How does a protein grip a surface where oily side chains lie among lysines and glutamates? Covering the oily groups is favorable, but burying a charge without a partner is costly. That is the problem at this site on a putative DNA-binding transcriptional regulator from Methanococcus voltae.

The target: MDRILVQNISNLMASEVRAKIYIFLRKFEKSTVEEIANGTGIYPSTVRESILEMYNLGYVNREKMKKEGLGKKPYIYSAVEPSAIIQKISEKVQERLNDLIDIDDRIEGKPATINGPINIEINIASDK

The starting nanobody: EVQLVESGGGLVQAGGSLRLSCVASGITVEKSQMAWYRQPPGNERDWVATIYRQYTYYADSVKGRFTVSRDNAKNTLYLQMNSLEPEDTATYYCWDTNTQIWGQGTLVTVSS

Co-folded model of the target and the binder:
């Protein structure tokens, strides 16, 4: 696995585990936690925790496995498209920058009365 | 229409070997992410092995004993099972990840 790619995605997702899971799911179509754990070398319990976080953050999608019979049907996960991830990350960065603009008021315990809202626009060049 | 047909199951003594086949139609095994699952009597279906292109992954319980492979010319997936144990007794299914189609299964019984 490309170490530079893993490092860069780790920084964006605030977790090396999330980066490895996302990259694995971009390489494979759909995978269960057990498959991801075996493919990444990450313990299944760590994969389960991180992938739930990633689902809640909108980094992965899931669907229940289609099977008949007893027992619970495991989820099969897939990676959300990179362009959608970029939008979610830019919104988080915008929020943090707007918090920073308010830092003096927040330190002094004043309500935030005026925000010069920082607005981030991302234009993804047309790409094949 | 996608169809997966398993064969090669049977009765085998502990320590023995068996090779399962899964003949596919409606998909190209070479380009598919496919897996073997097994369902022990009275239990849930458990993941065994996955193959996609040059990559293979195995459940810990079968690592070193089972090998998944394919023959692209025959559009067939294989599971070579060595050093069989009574705990390997199950109905074995092949499965295509993208279509989520299951085969009908083939029964493997490992006697002590």
């Amino acid at each position: 696995m490309d170490r530079i790619l893993v490092q860069n995605i780790s920084n964006l997702m605030a977790s090396e585990v999330r980066a490895k899971i996302y990259i694995f799911l971009r390489k494979f179509e759909k995978s269960t936690v057990e498959e991801i754990a075996n493919g990444t070398g990450i313990y299944p319990s760590t994969v389960r925790e991180s992938i739930l976080e990633m689902y809640n953050l909108g980094y992965v999608n899931r669907e229940k496995m289609k099977k008949e019979g007893l027992g619970k049907k495991p989820y099969i996960y897939s990676a959300v498209e990179p362009s959608a991830i970029i939008q979610k990350i830019s919104e988080k960065v915008q929020e943090r920058l707007n918090d920073l603009i308010d830092i003096d008021d927040r330190i002094e315990g004043k309500p935030a009365t005026i925000n010069g809202p920082i607005n981030i626009e991302i234009n993804i060049a047309s790409d094949k | 229409e996608v169809q997966l047909v398993e064969s090669g199951g049977g009765l085998v003594q502990a320590g023995g070997s068996l090779r399962l086949s899964c003949v596919a139609s409606g998909i190209t095994v070479e380009k598919s992410q496919m897996a073997w699952y097994r369902q022990p009597p009275g239990n849930e279906r458990d993941w065994v092995a996955t193959i996609y292109r040059q990559y293979t992954y195995y459940a810990d319980s079968v690592k070193g004993r089972f090998t998944v492979s394919r023959d692209n010319a025959k559009n067939t997936l294989y599971l070579q099972m060595n050093s069989l144990e009574p705990e390997d007794t199950a109905t074995y299914y092949c499965w295509d990840t993208n279509t989520q189609i299951w085969g009908q299964g083939t029964l493997v019984t490992v006697s002590s």

Numbering runs sequentially along each chain, without an antibody scheme. Every structure and outcome here comes from a computed prediction of the interface, and nothing is measured. Each round makes replacements in the template, the best binder so far.

## Round 1: Gln33Asp, Asn98Arg

Binder Gln33 rests on target Phe28 and hydrogen-bonds to the backbone of target Glu29 and Lys30, while binder Asn98 touches that glutamate. What do Gln33Asp and Asn98Arg do?

The variant is predicted to bind much more weakly, with no reliable pose. Aspartate cannot donate hydrogen bonds as glutamine does, but either replacement could be responsible.

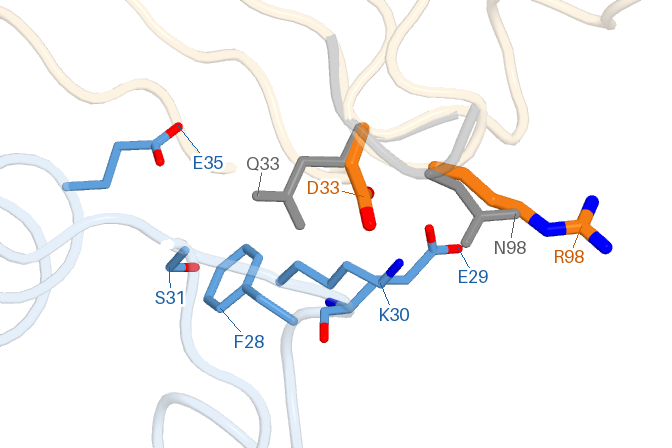
Gln33Asp and Asn98Arg overlaid on the template's pose, with old side chains gray, new ones orange, and target residues, including Phe28, Glu29 and Lys30, blue. Dashes in these pictures mark polar contacts in a single prediction; some don't hold up in repeat predictions, and the text doesn't count them.

## Round 2: Tyr52Glu, Tyr57Leu

Both binder tyrosines meet target Phe28, and Tyr57 also reaches target Phe24, Asn38 and Gly39. How do Tyr52Glu and Tyr57Leu fare?

Predicted binding is far weaker, and no clear complex emerges. Lost ring contacts or an acid near target Glu29 might be the cause.

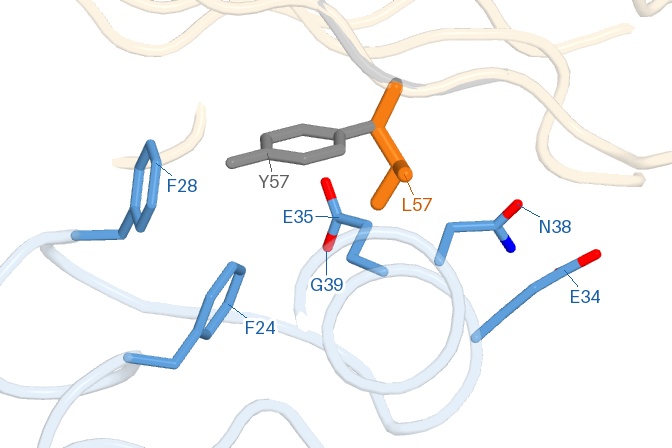
Tyr57Leu overlaid on the template's pose, near target Phe24 and Phe28.

## Round 3: Thr97Val

Binder Thr97 lies against target Lys30. What happens when Thr97Val trades its hydroxyl for a methyl?

This design is predicted to bind more tightly and becomes the template. Valine keeps the contact, probably suiting the lysine's hydrocarbon stem. Binder Tyr52 also gains contact with target Lys27 and Glu29, hydrogen-bonding to the latter.

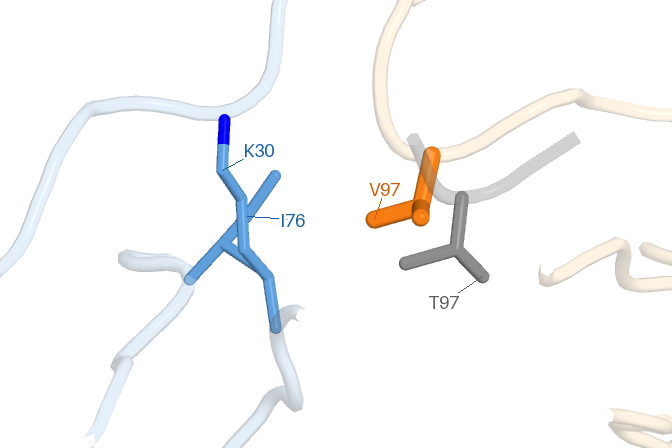
Thr97Val with target Lys30 and Ile76.

## Round 4: Tyr52Lys, Tyr57Ile

Binder Tyr52 now spans target Lys27 to Glu29, and binder Tyr57 covers target Phe24, Phe28 and Gly39. What follows from Tyr52Lys with Tyr57Ile?

Predicted binding is about the same, so the template stays. The lysine forms a salt bridge with target Glu29 and the isoleucine meets target Glu35. Binder Gln33 and Asn98 lose their hydrogen bonds to target Glu29, perhaps cancelling the gains.

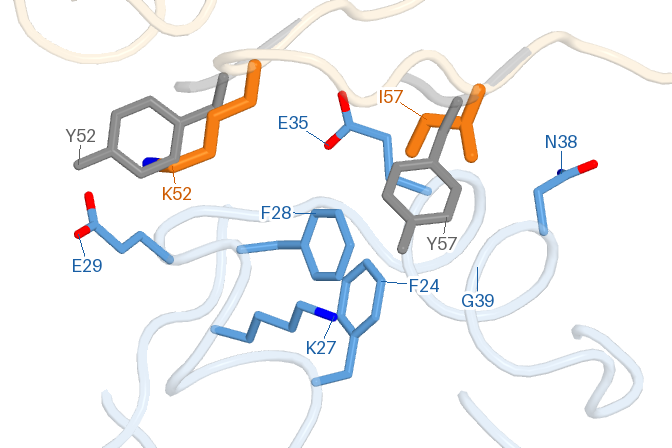
Tyr52Lys and Tyr57Ile with target Phe28, Glu29 and Glu35.

## Round 5: Tyr57Asp, Ala59Gln

Binder Tyr57 sits on the target's phenylalanines, while binder Ala59 only grazes target Asn38. What about Tyr57Asp with Ala59Gln?

The result is predicted to bind much more weakly, without a dependable pose. A likely cost is stripping water from aspartate beside oily rings.

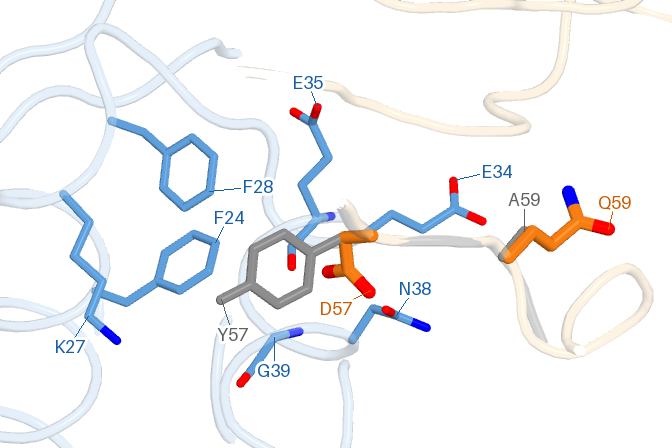
Tyr57Asp and Ala59Gln overlaid on the template's pose, near target Phe24, Phe28 and Asn38.

## Round 6: Tyr52Lys

Binder Tyr52 lies along target Lys27 and Phe28 and hydrogen-bonds to target Glu29. What does Tyr52Lys do alone?

The nanobody is predicted to bind more weakly. The lysine hydrogen-bonds to target Ser31 and the nearby backbone, apparently displacing binder Gln33, which loses its backbone bonds. By comparison, Tyr57Ile seems to compensate in round 4.

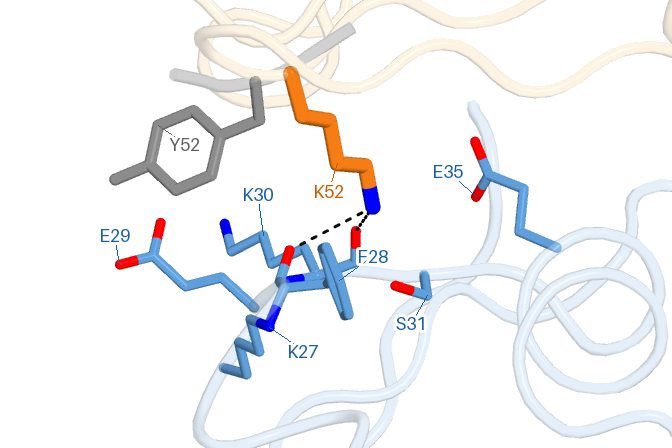
Tyr52Lys with target Phe28, Lys30 and Ser31.

## Round 7: Lys31Arg, Tyr57Ser

Binder Lys31 scarcely reaches target Glu29, whereas binder Tyr57 covers target Phe24 and Phe28. Where do Lys31Arg and Tyr57Ser lead?

They give much weaker predicted binding and an uncertain placement. Serine may be too small and polar to cover the rings, though its effect is not isolated.

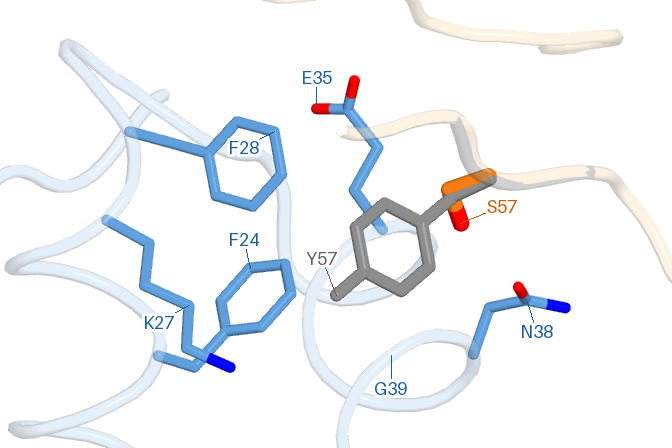
Tyr57Ser overlaid on the template's pose, near target Phe24 and Phe28.

## Round 8: Val29Asp, Tyr55Asp, Tyr57Ile

In the binder, Val29 has no consistent target contact, Tyr55 leans on target Lys27 and Phe28, and Tyr57 covers the phenylalanines. What comes of Val29Asp, Tyr55Asp and Tyr57Ile?

The combination is predicted to bind more tightly, and all three carry forward. Binder Asp55 forms a salt bridge with target Lys27, and binder Ile57 fits against target Phe24, Phe28 and Glu35. Binder Asp29 finds no steady partner. Charge pairing beside oily packing plausibly helps, but no single replacement can be credited.

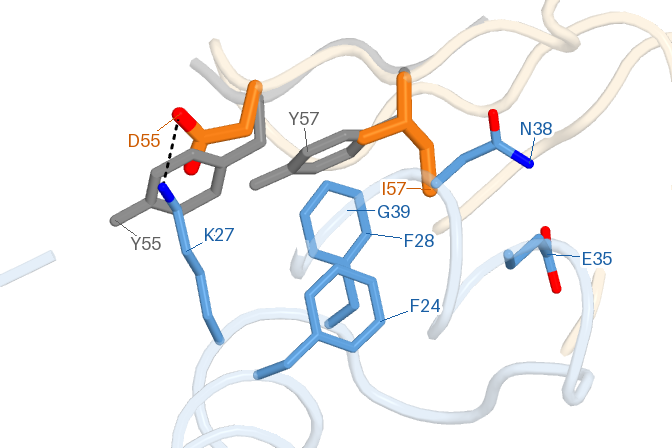
Tyr57Ile and Tyr55Asp with target Phe24, Lys27, Phe28 and Glu35.

## Round 9: Asn98Arg

Binder Asn98 hydrogen-bonds to target Glu29. How does Asn98Arg, with its positive charge, fare alone?

It is predicted to bind far more weakly, leaving no trustworthy pose. An opposite charge nearby does not guarantee a salt bridge, and arginine may simply fit poorly here.

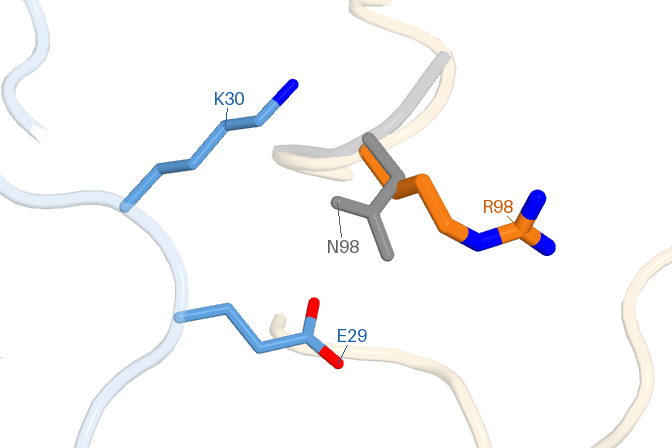
Asn98Arg overlaid on the template's pose, near target Glu29 and Lys30.

## Round 10: Thr50Val, Asn98Tyr

Binder Thr50 touches target Phe28 and hydrogen-bonds to target Glu35, as binder Asn98 does to target Glu29. What do Thr50Val and Asn98Tyr bring?

Binding is predicted to weaken sharply. Valine still touches the phenylalanine but has no hydroxyl for the glutamate, and tyrosine makes no lasting contact. Both lost hydrogen bonds may contribute.

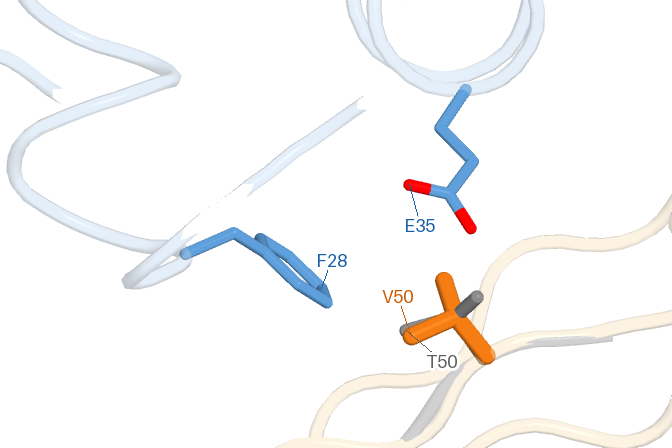
Thr50Val with target Phe28 and Glu35.

## Round 11: Ile51Glu, Asn98Asp

Binder Ile51 has no regular target partner, while binder Asn98 bonds to target Glu29. What is the effect of Ile51Glu with Asn98Asp?

This variant is predicted to bind much more weakly and cannot be placed reliably. Aspartate could repel the target's glutamate, or the charge at binder position 51 could disturb the nanobody's fold.

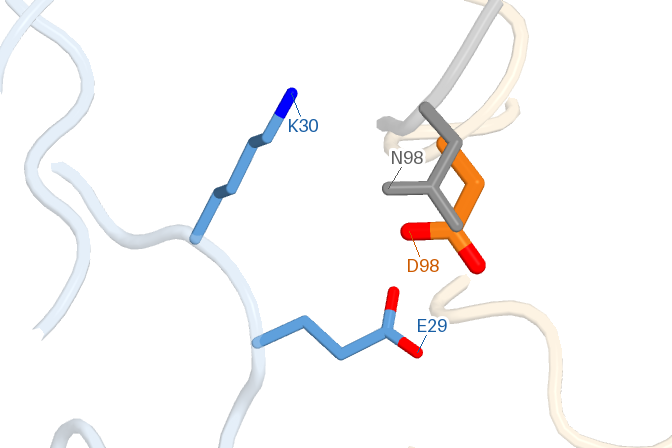
Asn98Asp overlaid on the template's pose, near target Glu29 and Lys30.

## Round 12: Gln33Ser, Ala59Leu, Asn98Lys

In the binder, Gln33 holds the target's backbone, Ala59 brushes target Asn38, and Asn98 bonds to target Glu29. How do Gln33Ser, Ala59Leu and Asn98Lys turn out?

Much weaker binding is predicted, with the geometry unresolved. Serine may fall short of the backbone, but the three effects cannot be separated.

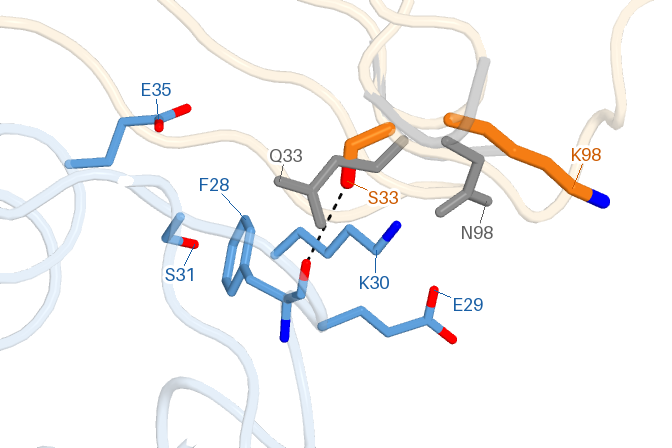
Gln33Ser and Asn98Lys with target Phe28, Glu29 and Lys30.

## Round 13: Asn98Lys

What if Asn98Lys alone replaces the amide bonded to target Glu29?

The design is predicted to bind far more weakly, with no convincing pose. This replacement could thus explain round 12 by itself, and asparagine's compact, neutral shape seems to matter more than charge attraction.

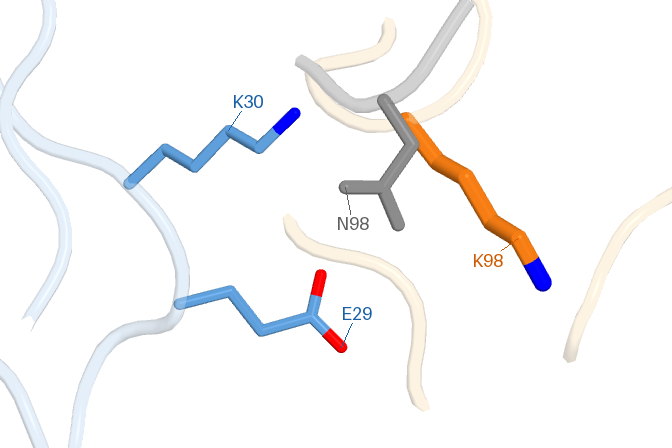
Asn98Lys overlaid on the template's pose, near target Glu29 and Lys30.

## Round 14: Thr56Asn, Ile57Phe, Asn98Asp

In the binder, Thr56 skims target Phe28, Ile57 sits on both phenylalanines, and Asn98 bonds to target Glu29. What do Thr56Asn, Ile57Phe and Asn98Asp yield?

Predicted binding falls steeply, and the arrangement is uncertain. Losing the asparagine may be enough, so this says little about phenylalanine at binder position 57.

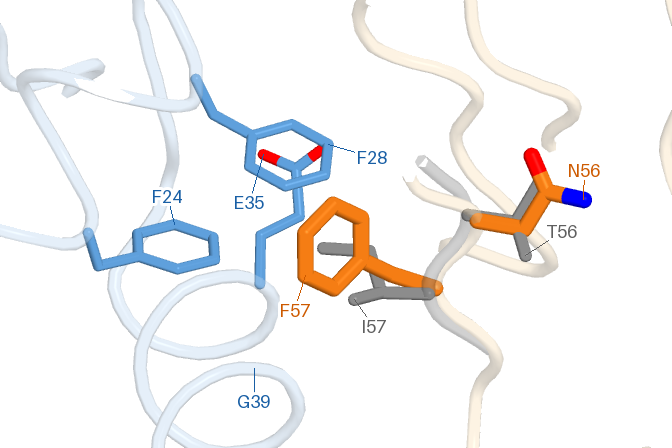
Ile57Phe and Thr56Asn overlaid on the template's pose, near target Phe24 and Phe28.

## Round 15: Thr56Phe, Gln100Tyr

Binder Thr56 hardly meets target Phe28, while binder Gln100 touches target Met65 and hydrogen-bonds to the backbone of target Lys64 and Lys66. What happens with Thr56Phe and Gln100Tyr?

The variant is predicted to bind more weakly. The new phenylalanine stays marginal, and the tyrosine turns to target Lys30 and Glu63. Its hydrogen bond to that glutamate probably does not repay the lost backbone bonds.

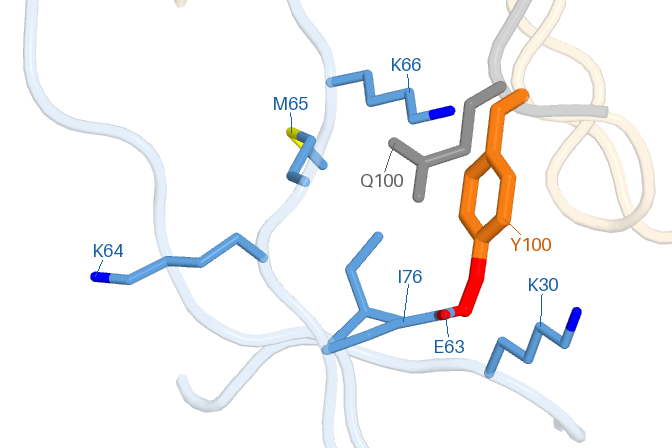
Gln100Tyr with target Lys30 and Glu63 through Lys66.

## Round 16: Asp55Tyr, Ile57Ser, Val97Thr

In the binder, Asp55 pairs with target Lys27, Ile57 covers the phenylalanines, and Val97 meets target Lys30. What if Ile57Ser accompanies the reversions Asp55Tyr and Val97Thr?

The nanobody is predicted to bind much more weakly and lacks a settled pose. As in round 7, serine may leave the rings uncovered, though the reversions could also cost.

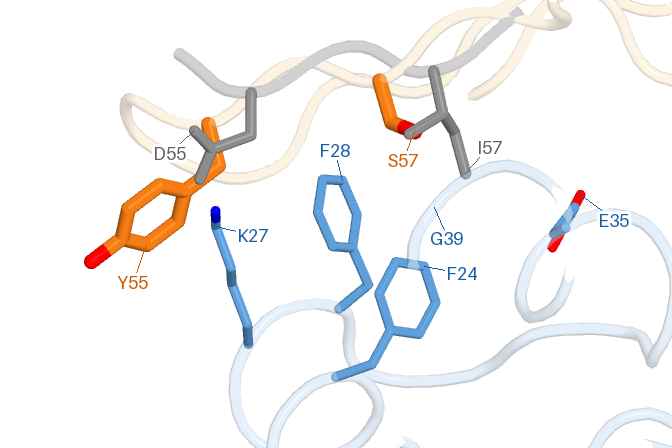
Ile57Ser and Asp55Tyr with target Phe24, Lys27 and Phe28.

## Round 17: Ala35Arg, Ile57Tyr, Trp95Phe

In the binder, Ala35 grazes target Glu35, Ile57 meets that glutamate and the phenylalanines, and Trp95 lies on target Met65 and Ile76. Where do Ala35Arg, Ile57Tyr and Trp95Phe lead?

Far weaker binding is predicted, with no dependable contacts to explain it. Crowding by arginine and reduced coverage by the smaller ring at binder position 95 are both possible.

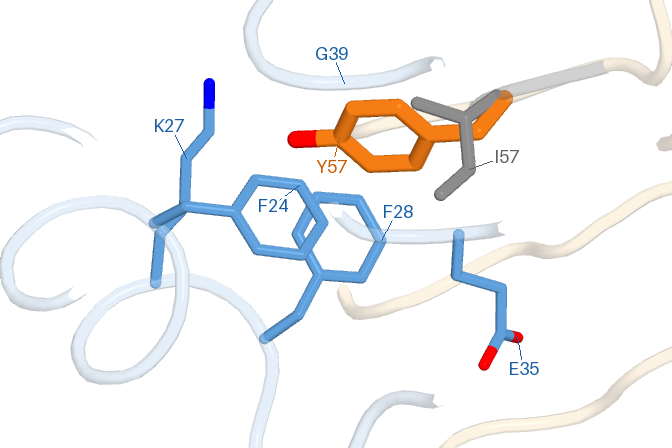
Ile57Tyr overlaid on the template's pose, near target Phe24, Phe28 and Glu35.

## Round 18: Tyr52Arg, Tyr58Thr

Binder Tyr52 spans target Lys27 to Glu29, and binder Tyr58 just brushes target Asn38. How do Tyr52Arg and Tyr58Thr fare?

Together they give a new template, predicted to bind more tightly. Arginine rests on target Phe28, forms a salt bridge with target Glu29 and hydrogen-bonds to the backbone of target Lys27. Binder Asp60 and the backbone of binder Thr58 now bond to target Asn38. Arginine's broad tip may link partners that lysine does not, although either replacement could supply the gain.

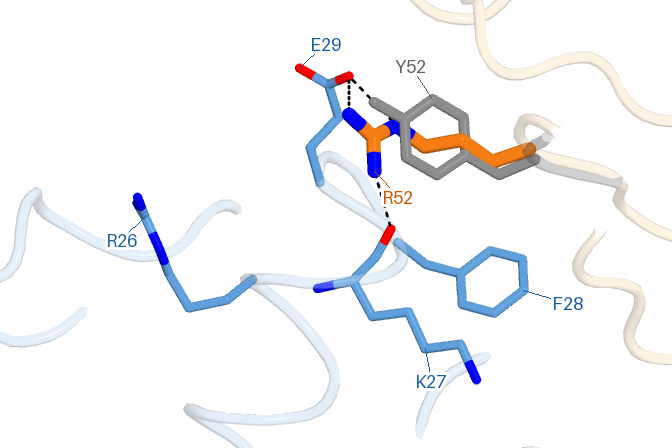
Tyr52Arg with target Lys27, Phe28 and Glu29.

## Round 19: Arg52Lys, Asn98Arg

Binder Arg52 now pairs with target Glu29, which binder Asn98 only skims. What do Arg52Lys and Asn98Arg do in this setting?

The variant is predicted to bind much more weakly, with no credible pose. Both new residues fare poorly in earlier single replacements, so either may contribute.

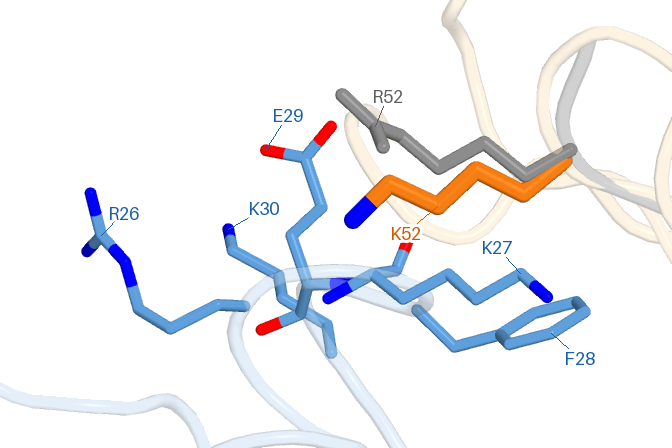
Arg52Lys overlaid on the template's pose, near target Lys27, Phe28 and Glu29.

## What this target wants

The best design comes from round 18 and carries Val29Asp, Tyr52Arg, Tyr55Asp, Tyr57Ile, Tyr58Thr and Thr97Val. It is predicted to bind much more tightly than the start, with moderate confidence in the modelled interface.

Its sequence: EVQLVESGGGLVQAGGSLRLSCVASGITDEKSQMAWYRQPPGNERDWVATIRRQDTITADSVKGRFTVSRDNAKNTLYLQMNSLEPEDTATYYCWDVNTQIWGQGTLVTVSS

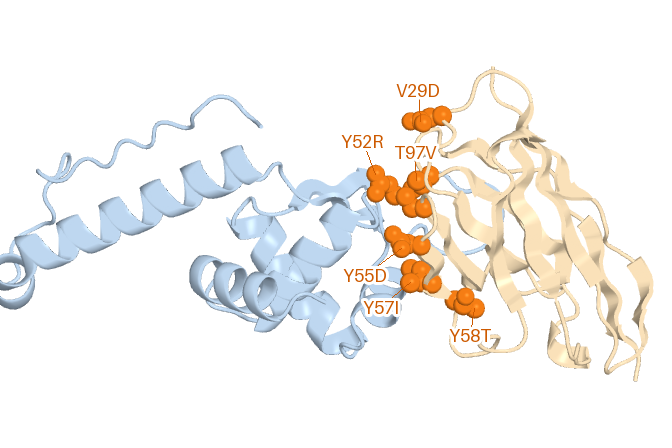
The final complex, with the target pale blue, the binder pale orange and side chains that differ from the start as orange spheres.

The predictions favor oily contacts bordered by well-matched polar groups. Isoleucine at binder position 57 covers target Phe24 and Phe28, and valine at 97 lies against target Lys30. Binder Tyr37, Trp95 and Trp102 gather around target Met65, though none is tested alone. The favored charges, each introduced alongside other replacements, are binder Arg52 facing target Glu29 and binder Asp55 facing target Lys27.

The predictions also favor keeping the binder's neutral polar groups: Gln33 and Gln100 for the target's backbone, Thr50 for target Glu35, and Asn98 beside target Glu29. They argue against lysine at binder position 52 and, on the evidence of combined replacements, serine or aspartate at 57. Above all, they argue against replacing binder Asn98, since every variant that does so is predicted to bind far more weakly.